# Fitting a helical minibinder to YciE

The site on the ferritin-like metal-binding protein YciE posed a problem of mixed chemistry: its helices displayed leucine, isoleucine and tryptophan right beside arginine, lysine and acidic residues. A binder had to cover the greasy patches without burying their charged neighbours unpaired.

Target sequence: MFLAHYLGLLHRSERELAGALRDVAADHRDEADVFHICRRLAERCDDHVGRLAPFVERYAEDAPDEPRRLHSALFDGTRAGGLGLLRDLHDLYLMAAECDVTWTLIGQAAQGARDEKPAGVVARCETETAIQLLWLRTRMKQAAPRALVVAT

Starting minibinder, 90 residues: ESLVELVLEFAEVLKERVAYNVEHGGSNEDAAEDLMEIFFKYFRRIDRLVRREESSSGSSSSDDSDSSSSFLDFMVDAFFFFLDFFARNR

A model of the two together, with the target as the first chain:
């Protein structure tokens, strides 16, 4: 079943988002809110990875060879300069959006497969991913005037 | 104490703004912006006070940094608690 590939995709995407969140936090310590919130969001991603593991293992026997085009690399390290924070937040947003869509698709597939066990995990993690998107979007709005208009 | 008073003020202001947003509607994005503005304002003040207290106490101070870290953790916990609330009501 291709569901096994999407579970693997999401598991990897959540791990990569956690790493990116921690990198952005470390390189933007002067933004205290970014530093602390990105680290909390990374912990949530780690929690999502842990909650996904039983389902990744459950469907592993049914997985065909992993298609090479399921994953894209959205993050290639942090950026410096007056635009750096805004660009880093933008990368995080795109990565979180991939997770969000994938959670939705897995939730629909689990309903179609009549597997009730992941429903609570999907609901929780989808809600928490929506919060990540909400914060990232709003924080980019706050950063945009200084980065795009005022920065020298 | 300044830190305790500021943290309690933050919690009260945050709760009042959440209640206002629940009653008067608007988008979840508008509610999130309100909460983030409150969080940013108080977090900067408290982070400065935590850094100043750590600097004044130096490395010889016994346990004040643990207490100060718990204030920042509480603020982050409260912030996400209310953001989670609005996300569930989308």
């Amino acid at each position: 079943m291709f569901l096994a590939h999407y579970l693997g995709l999401l598991h990897r995407s959540e791990r990569e988002l956690a790493g990116a969140l921690r990198d952005v936090a470390a390189d933007h310590r002067d933004e205290a809110d970014v530093f602390h919130i990105c680290r909390r969001l990374a912990e949530r991603c780690d929690d999502h990875v842990g909650r996904l593991a039983p389902f990744v293992e459950r469907y592993a026997e049914d997985a065909p060879d992993e298609p090479r085009r399921l994953h894209s690399a959205l993050f290639d390290g942090t950026r410096a300069g007056g635009l750096g924070l805004l660009r880093d937040l933008h990368d995080l947003y795109l990565m979180a959006a991939e997770c969000d869509v994938t959670w939705t698709l897995i939730g629909q597939a689990a309903q179609g497969a009549r597997d009730e066990k992941p429903a609570g995990v999907v609901a929780r993690c989808e809600t928490e991913t929506a919060i990540q998107l909400l914060w990232l979007r709003t924080r980019m709005k706050q950063a945009a005037p200084r980065a795009l208009v005022v920065a020298t | 104490e300044s830190l305790v008073e500021l943290v309690l003020e933050f919690a009260e202001v945050l709760k009042e703004r959440v209640a206002y947003n629940v009653e008067h509607g608007g988008s979840n994005e508008d509610a999130a912006e309100d909460l983030m503005e409150i969080f940013f304002k108080y977090f900067r003040r408290i982070d400065r006070l935590v850094r100043r207290e750590e600097s004044s106490s130096g490395s010889s101070s016994s346990d004040d940094s643990d207490s100060s870290s718990s204030f920042l953790d509480f603020m982050v916990d409260a912030f996400f608690f209310f953001l989670d609330f609005f996300a569930r009501n989308r």

All structures and binding outcomes here were model predictions, and experiments might show otherwise.

The starting design, the first lead, used two helices. Helix 2 set A32 and M36 against the target's L134, W135 and T138, and F39 and F43 near its D33. Helix 3 laid F79, F80 and L83 across the target's I37 and I131, while binder D77 and D84 paired with target R40 and R44.

## 1. A32G and E33D

Upon these helix 2 swaps, the complex was predicted to form less readily. Binder A32 had rested on target L134, and E33 had lain against T138 and formed a salt bridge with K141. The shorter replacements only grazed those partners. Glycine also tends to destabilize helices, which may have contributed.

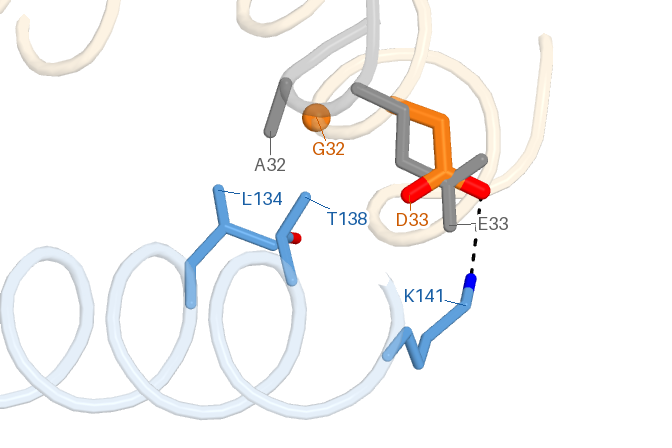
A32G and E33D beside L134, T138 and K141, with old side chains gray, new ones orange and target residues blue. Each close-up shows one of several predicted models, with close polar atoms joined by dashes; the text follows the consensus of the predictions, so the two can differ.

## 2. E33D

Against the current lead, E33D alone left predicted binding about unchanged, and it was not kept. Aspartate lost the contact with target T138 but still paired with K141. This pointed to glycine, alone or in combination, as the previous mutant's liability.

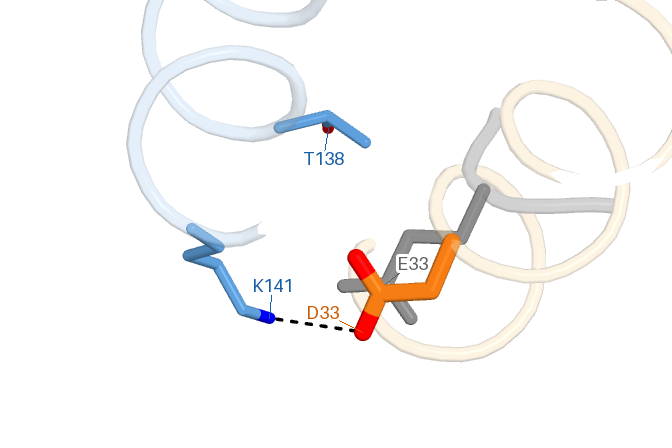
E33D beside target T138 and K141.

## 3. R88T

The R88T mutant had similar predicted affinity to the current lead and was set aside. At this spot on helix 3, arginine and threonine both only brushed target T127, so there was probably little to lose.

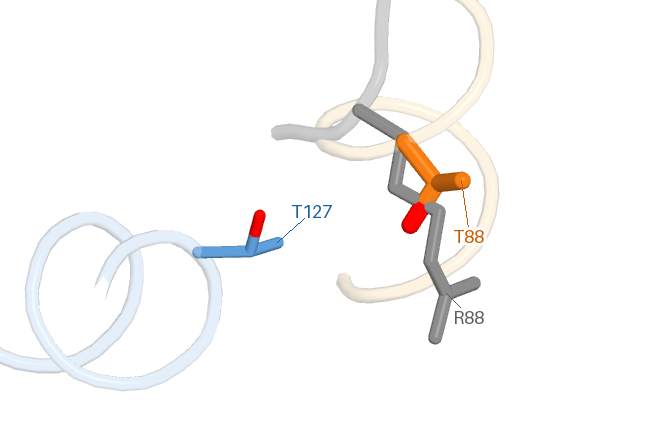
R88T beside target T127.

## 4. L83I and R90I

With L83I and R90I, the modelled complex formed about as readily, and the lead stayed. Isoleucine 83 in helix 3 met target I131 more lightly than leucine had, and the binder's terminal residue lost a faint touch on A130. Binder M36 gained contact with target L134, perhaps compensating.

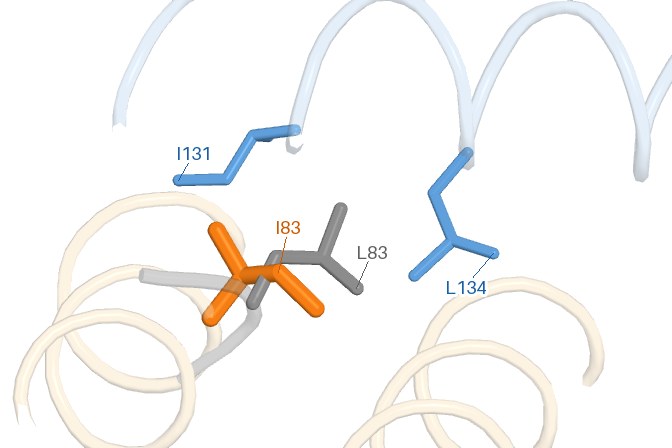
L83I beside target I131 and L134.

## 5. F43S and F80Y

F43S with F80Y was predicted to make a poorer binder than the current lead. F43 had covered target A32, D33 and H36, whereas serine reached only D33. Tyrosine 80 kept target R40, R44 and I131 but lost I37 and L41, and binder D84 lost its salt bridge. Either swap could have cost nonpolar burial.

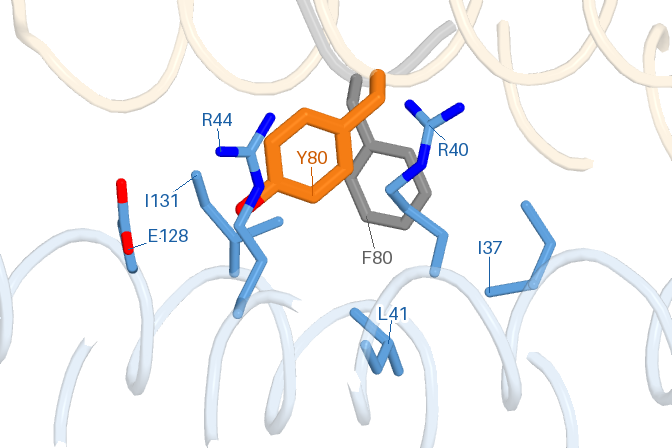
F80Y among target I37, R40, L41, R44, E128 and I131.

## 6. F80L

The F80L mutant had higher predicted affinity and became the current lead. Leucine kept only target L41 and R44 from the ring's partners, and the D84 salt bridge disappeared. However, binder V76 gained target H36 and I37, and M36 gained Q142. The smaller side chain may have let its neighbours settle better.

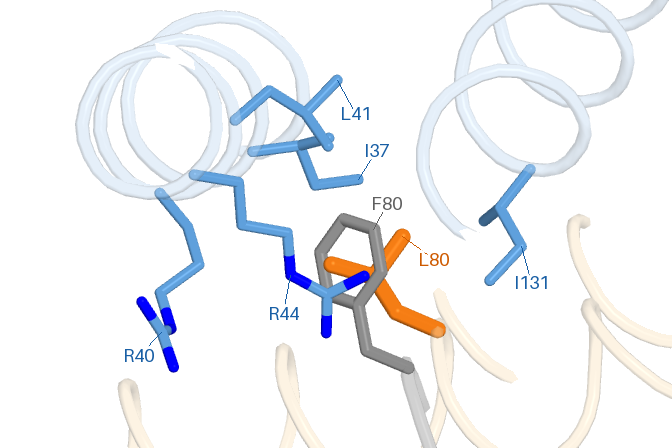
F80L among target I37, R40, L41, R44 and I131.

## 7. F39R and V76E

Upon F39R and V76E, the complex was expected to form about as readily, so neither was kept. Arginine 39 lay against target D33 and I37, as phenylalanine had. Glutamate 76 retained target H36 and R40 but lost I37. Each new charge sat near an opposite one, which may explain the tolerance, although neither formed a salt bridge.

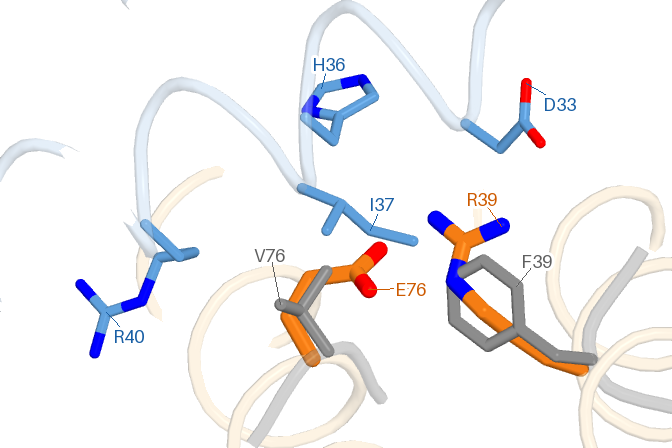
V76E and F39R beside target D33, H36, I37 and R40.

## 8. L83V and D84I

Against the current lead, L83V with D84I was predicted to give a far poorer binder. In that lead, L83 spanned target I131, L134 and W135; valine reached only I131. Isoleucine 84 kept aspartate's contact with I131 but removed a negative charge near target R44. Shorter reach, lost charge or adjacent beta-branched residues straining helix 3 could each have mattered.

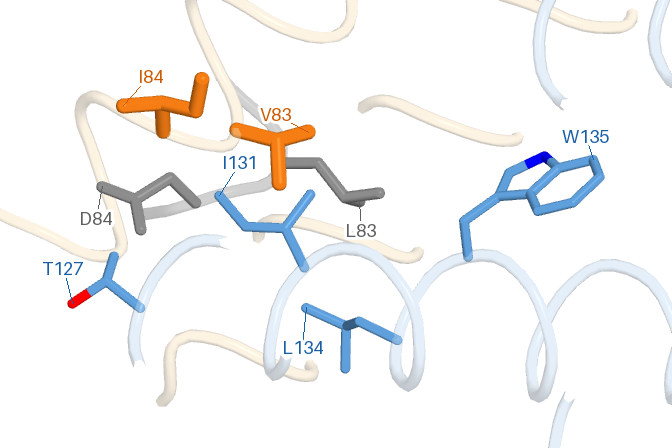
L83V and D84I beside target T127, I131, L134 and W135.

## 9. R88Q

The R88Q mutant showed similar computed affinity, leaving the lead in place. In this background, arginine and glutamine both touched and hydrogen-bonded to target T127. As with threonine earlier, the positive charge appeared dispensable.

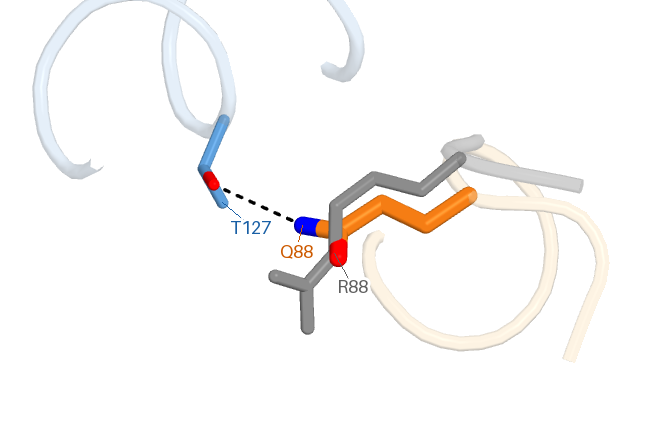
R88Q beside target T127.

## 10. F79L and L80A

After F79L and L80A, the complex was predicted to form far less readily than with the current lead. Binder F79 had bridged target I37 and W135, and L80 had leaned on L41 and R44. The mutant could not be placed reliably, so its contacts were unknown. Shrinking both probably removed too much of the hydrophobic centre.

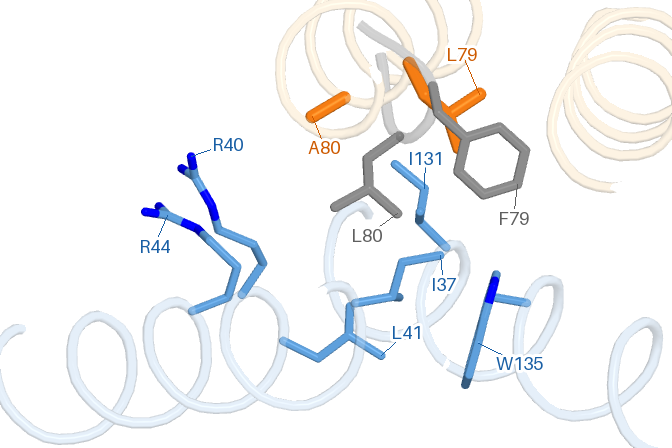
L80A and F79L with target I37, R40, L41, R44, I131 and W135.

## 11. M36V and A87M

M36V with A87M was predicted to improve the binder, and this mutant became the current lead. M36 had reached target T138, R139 and Q142; valine sat against W135 and T138, while binder F40 picked up R139 and Q142. Methionine 87 touched target A130 and I131, as alanine had, but offered more nonpolar surface. Either swap might have outweighed the loss of binder E33's salt bridge.

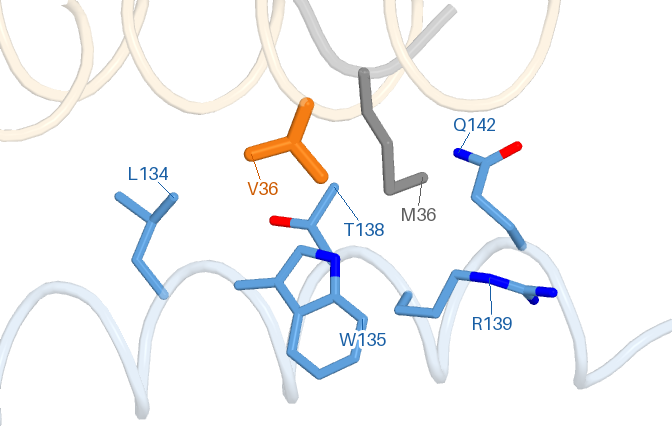
M36V beside target L134, W135, T138, R139 and Q142.

## 12. V36A and L83K

The V36A and L83K mutant had far lower predicted affinity than the current lead. Binder V36 had covered target W135 and T138, and L83 had met I131. No trustworthy bound arrangement emerged. Alanine may have left a gap, and lysine would have brought a charge to a greasy patch.

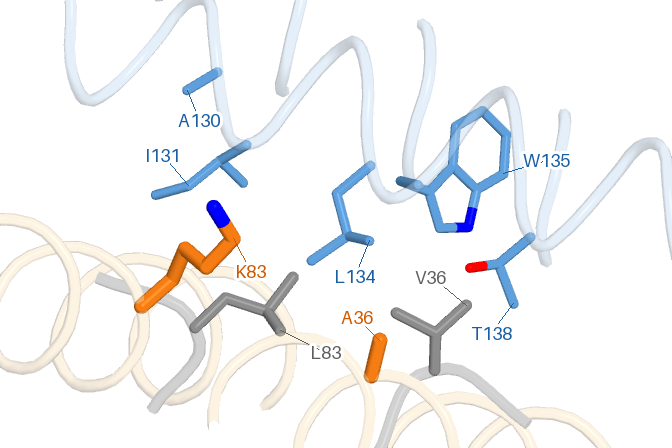
V36A and L83K with target A130, I131, L134, W135 and T138.

## 13. R51K and L80F

Upon R51K and L80F, the modelled complex formed about as readily, and neither swap was retained. Lysine 51 skimmed target R29, where arginine had made no lasting contact. Phenylalanine 80 added target I37, L41 and I131 to leucine's R40 and R44. Broader contact again brought no advantage, though leucine's earlier edge was not evident in this pairing.

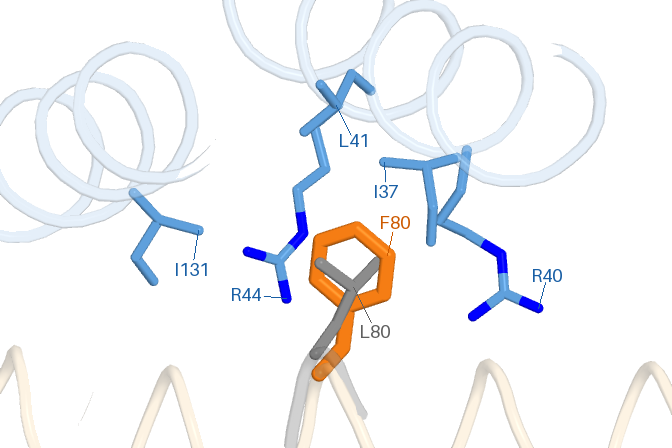
L80F among target I37, R40, L41, R44 and I131.

## 14. N28P and A32M

Against the current lead, N28P with A32M was predicted to bind better, and both were carried forward. Proline 28 met target L134, where asparagine had no stable partner, and proline is often tolerated near a helix's start. Methionine 32 extended beyond alanine's L134 to target I131, W135 and T138, and binder E33 regained K141. Fuller coverage of the greasy patch plausibly helped, although neither swap was isolated.

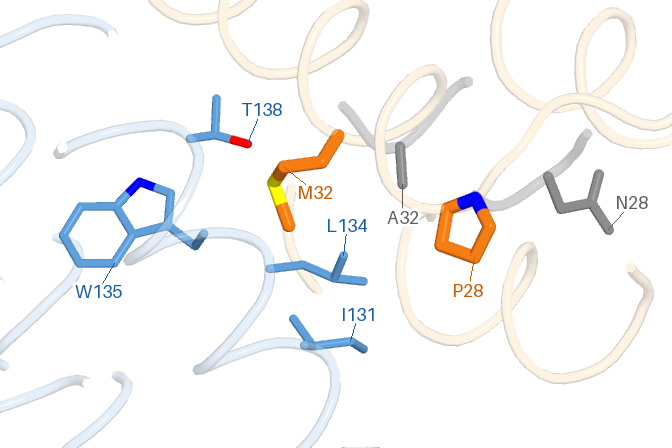
A32M and N28P beside target I131, L134, W135 and T138.

## 15. E29Q

The E29Q mutant had lower predicted affinity than the current lead and was dropped. Glutamate in helix 2 had rested on target L134, whereas glutamine only skimmed L134 and R137. Binder P28 lost L134 and M32 lost W135. Although E33 gained a salt bridge to target R137, this end of the helix seemed less well seated.

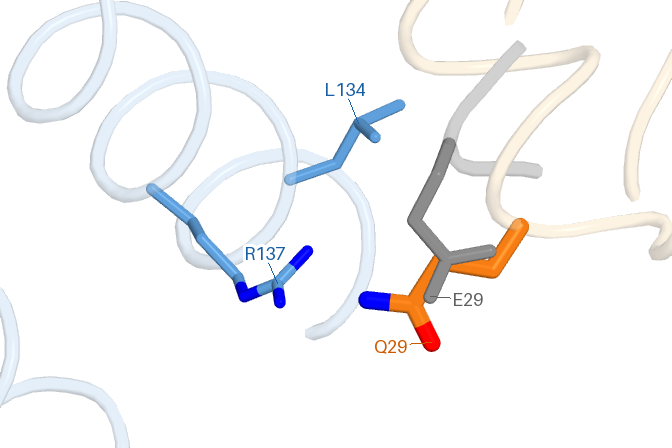
E29Q beside target L134 and R137.

## 16. E29Q and F40Q

With E29Q and F40Q together, the complex was predicted to form more readily, making this mutant the lead. Glutamine 29 now kept the contact with target L134 and hydrogen-bonded to T138. Binder F40 had only brushed target D33, while glutamine hydrogen-bonded to both D33 and Q142. Since E29Q alone had fared worse, F40Q made the difference in this background, probably by satisfying polar neighbours and letting helix 2 reseat.

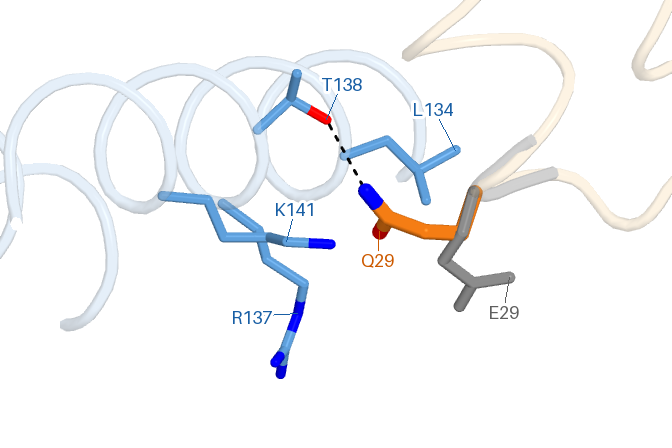
E29Q beside target L134, R137, T138 and K141.

## The final design

The last mutant was the best overall, carrying N28P, E29Q, A32M, M36V, F40Q, F80L and A87M. It was predicted to bind far better than the start, with a confidently modelled interface.

Final sequence: ESLVELVLEFAEVLKERVAYNVEHGGSPQDAMEDLVEIFQKYFRRIDRLVRREESSSGSSSSDDSDSSSSFLDFMVDAFLFFLDFFMRNR

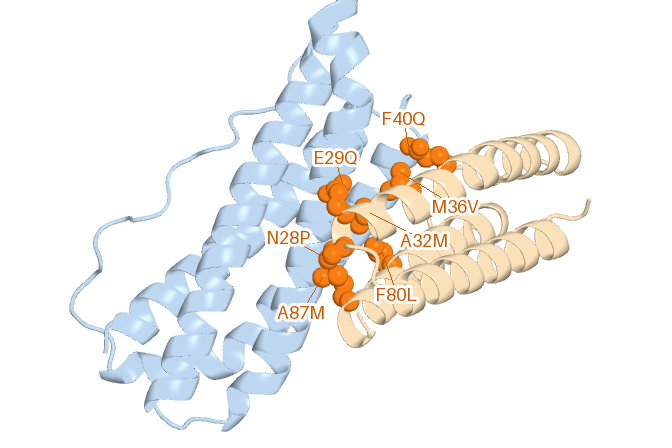
The final complex, with the target pale blue, the binder pale orange and changed side chains as orange spheres.

## What this target wanted

The predictions favored nonpolar cover for the target's I131, L134, W135 and T138, supplied by binder P28, M32, V36, L83 and M87. Binder F79 bridged target I37 and W135, and F43 covered target A32 and H36. At binder position 80, leucine did at least as well as phenylalanine.

Around that core, the favored design matched polar groups. Binder Q40 hydrogen-bonded to target D33 and Q142, and Q29 to T138, though glutamine 29 was favored only alongside Q40. Binder E33 paired with target K141, D73 and D77 with R40, and D84 with R44, despite nearby E128. Binder positions 39, 76 and 88 appeared permissive.

The predictions argued against glycine at binder position 32 and against pairs of swaps that shrank or added polarity to the core. The largest predicted losses involved F79L with L80A, L83V with D84I, and V36A with L83K.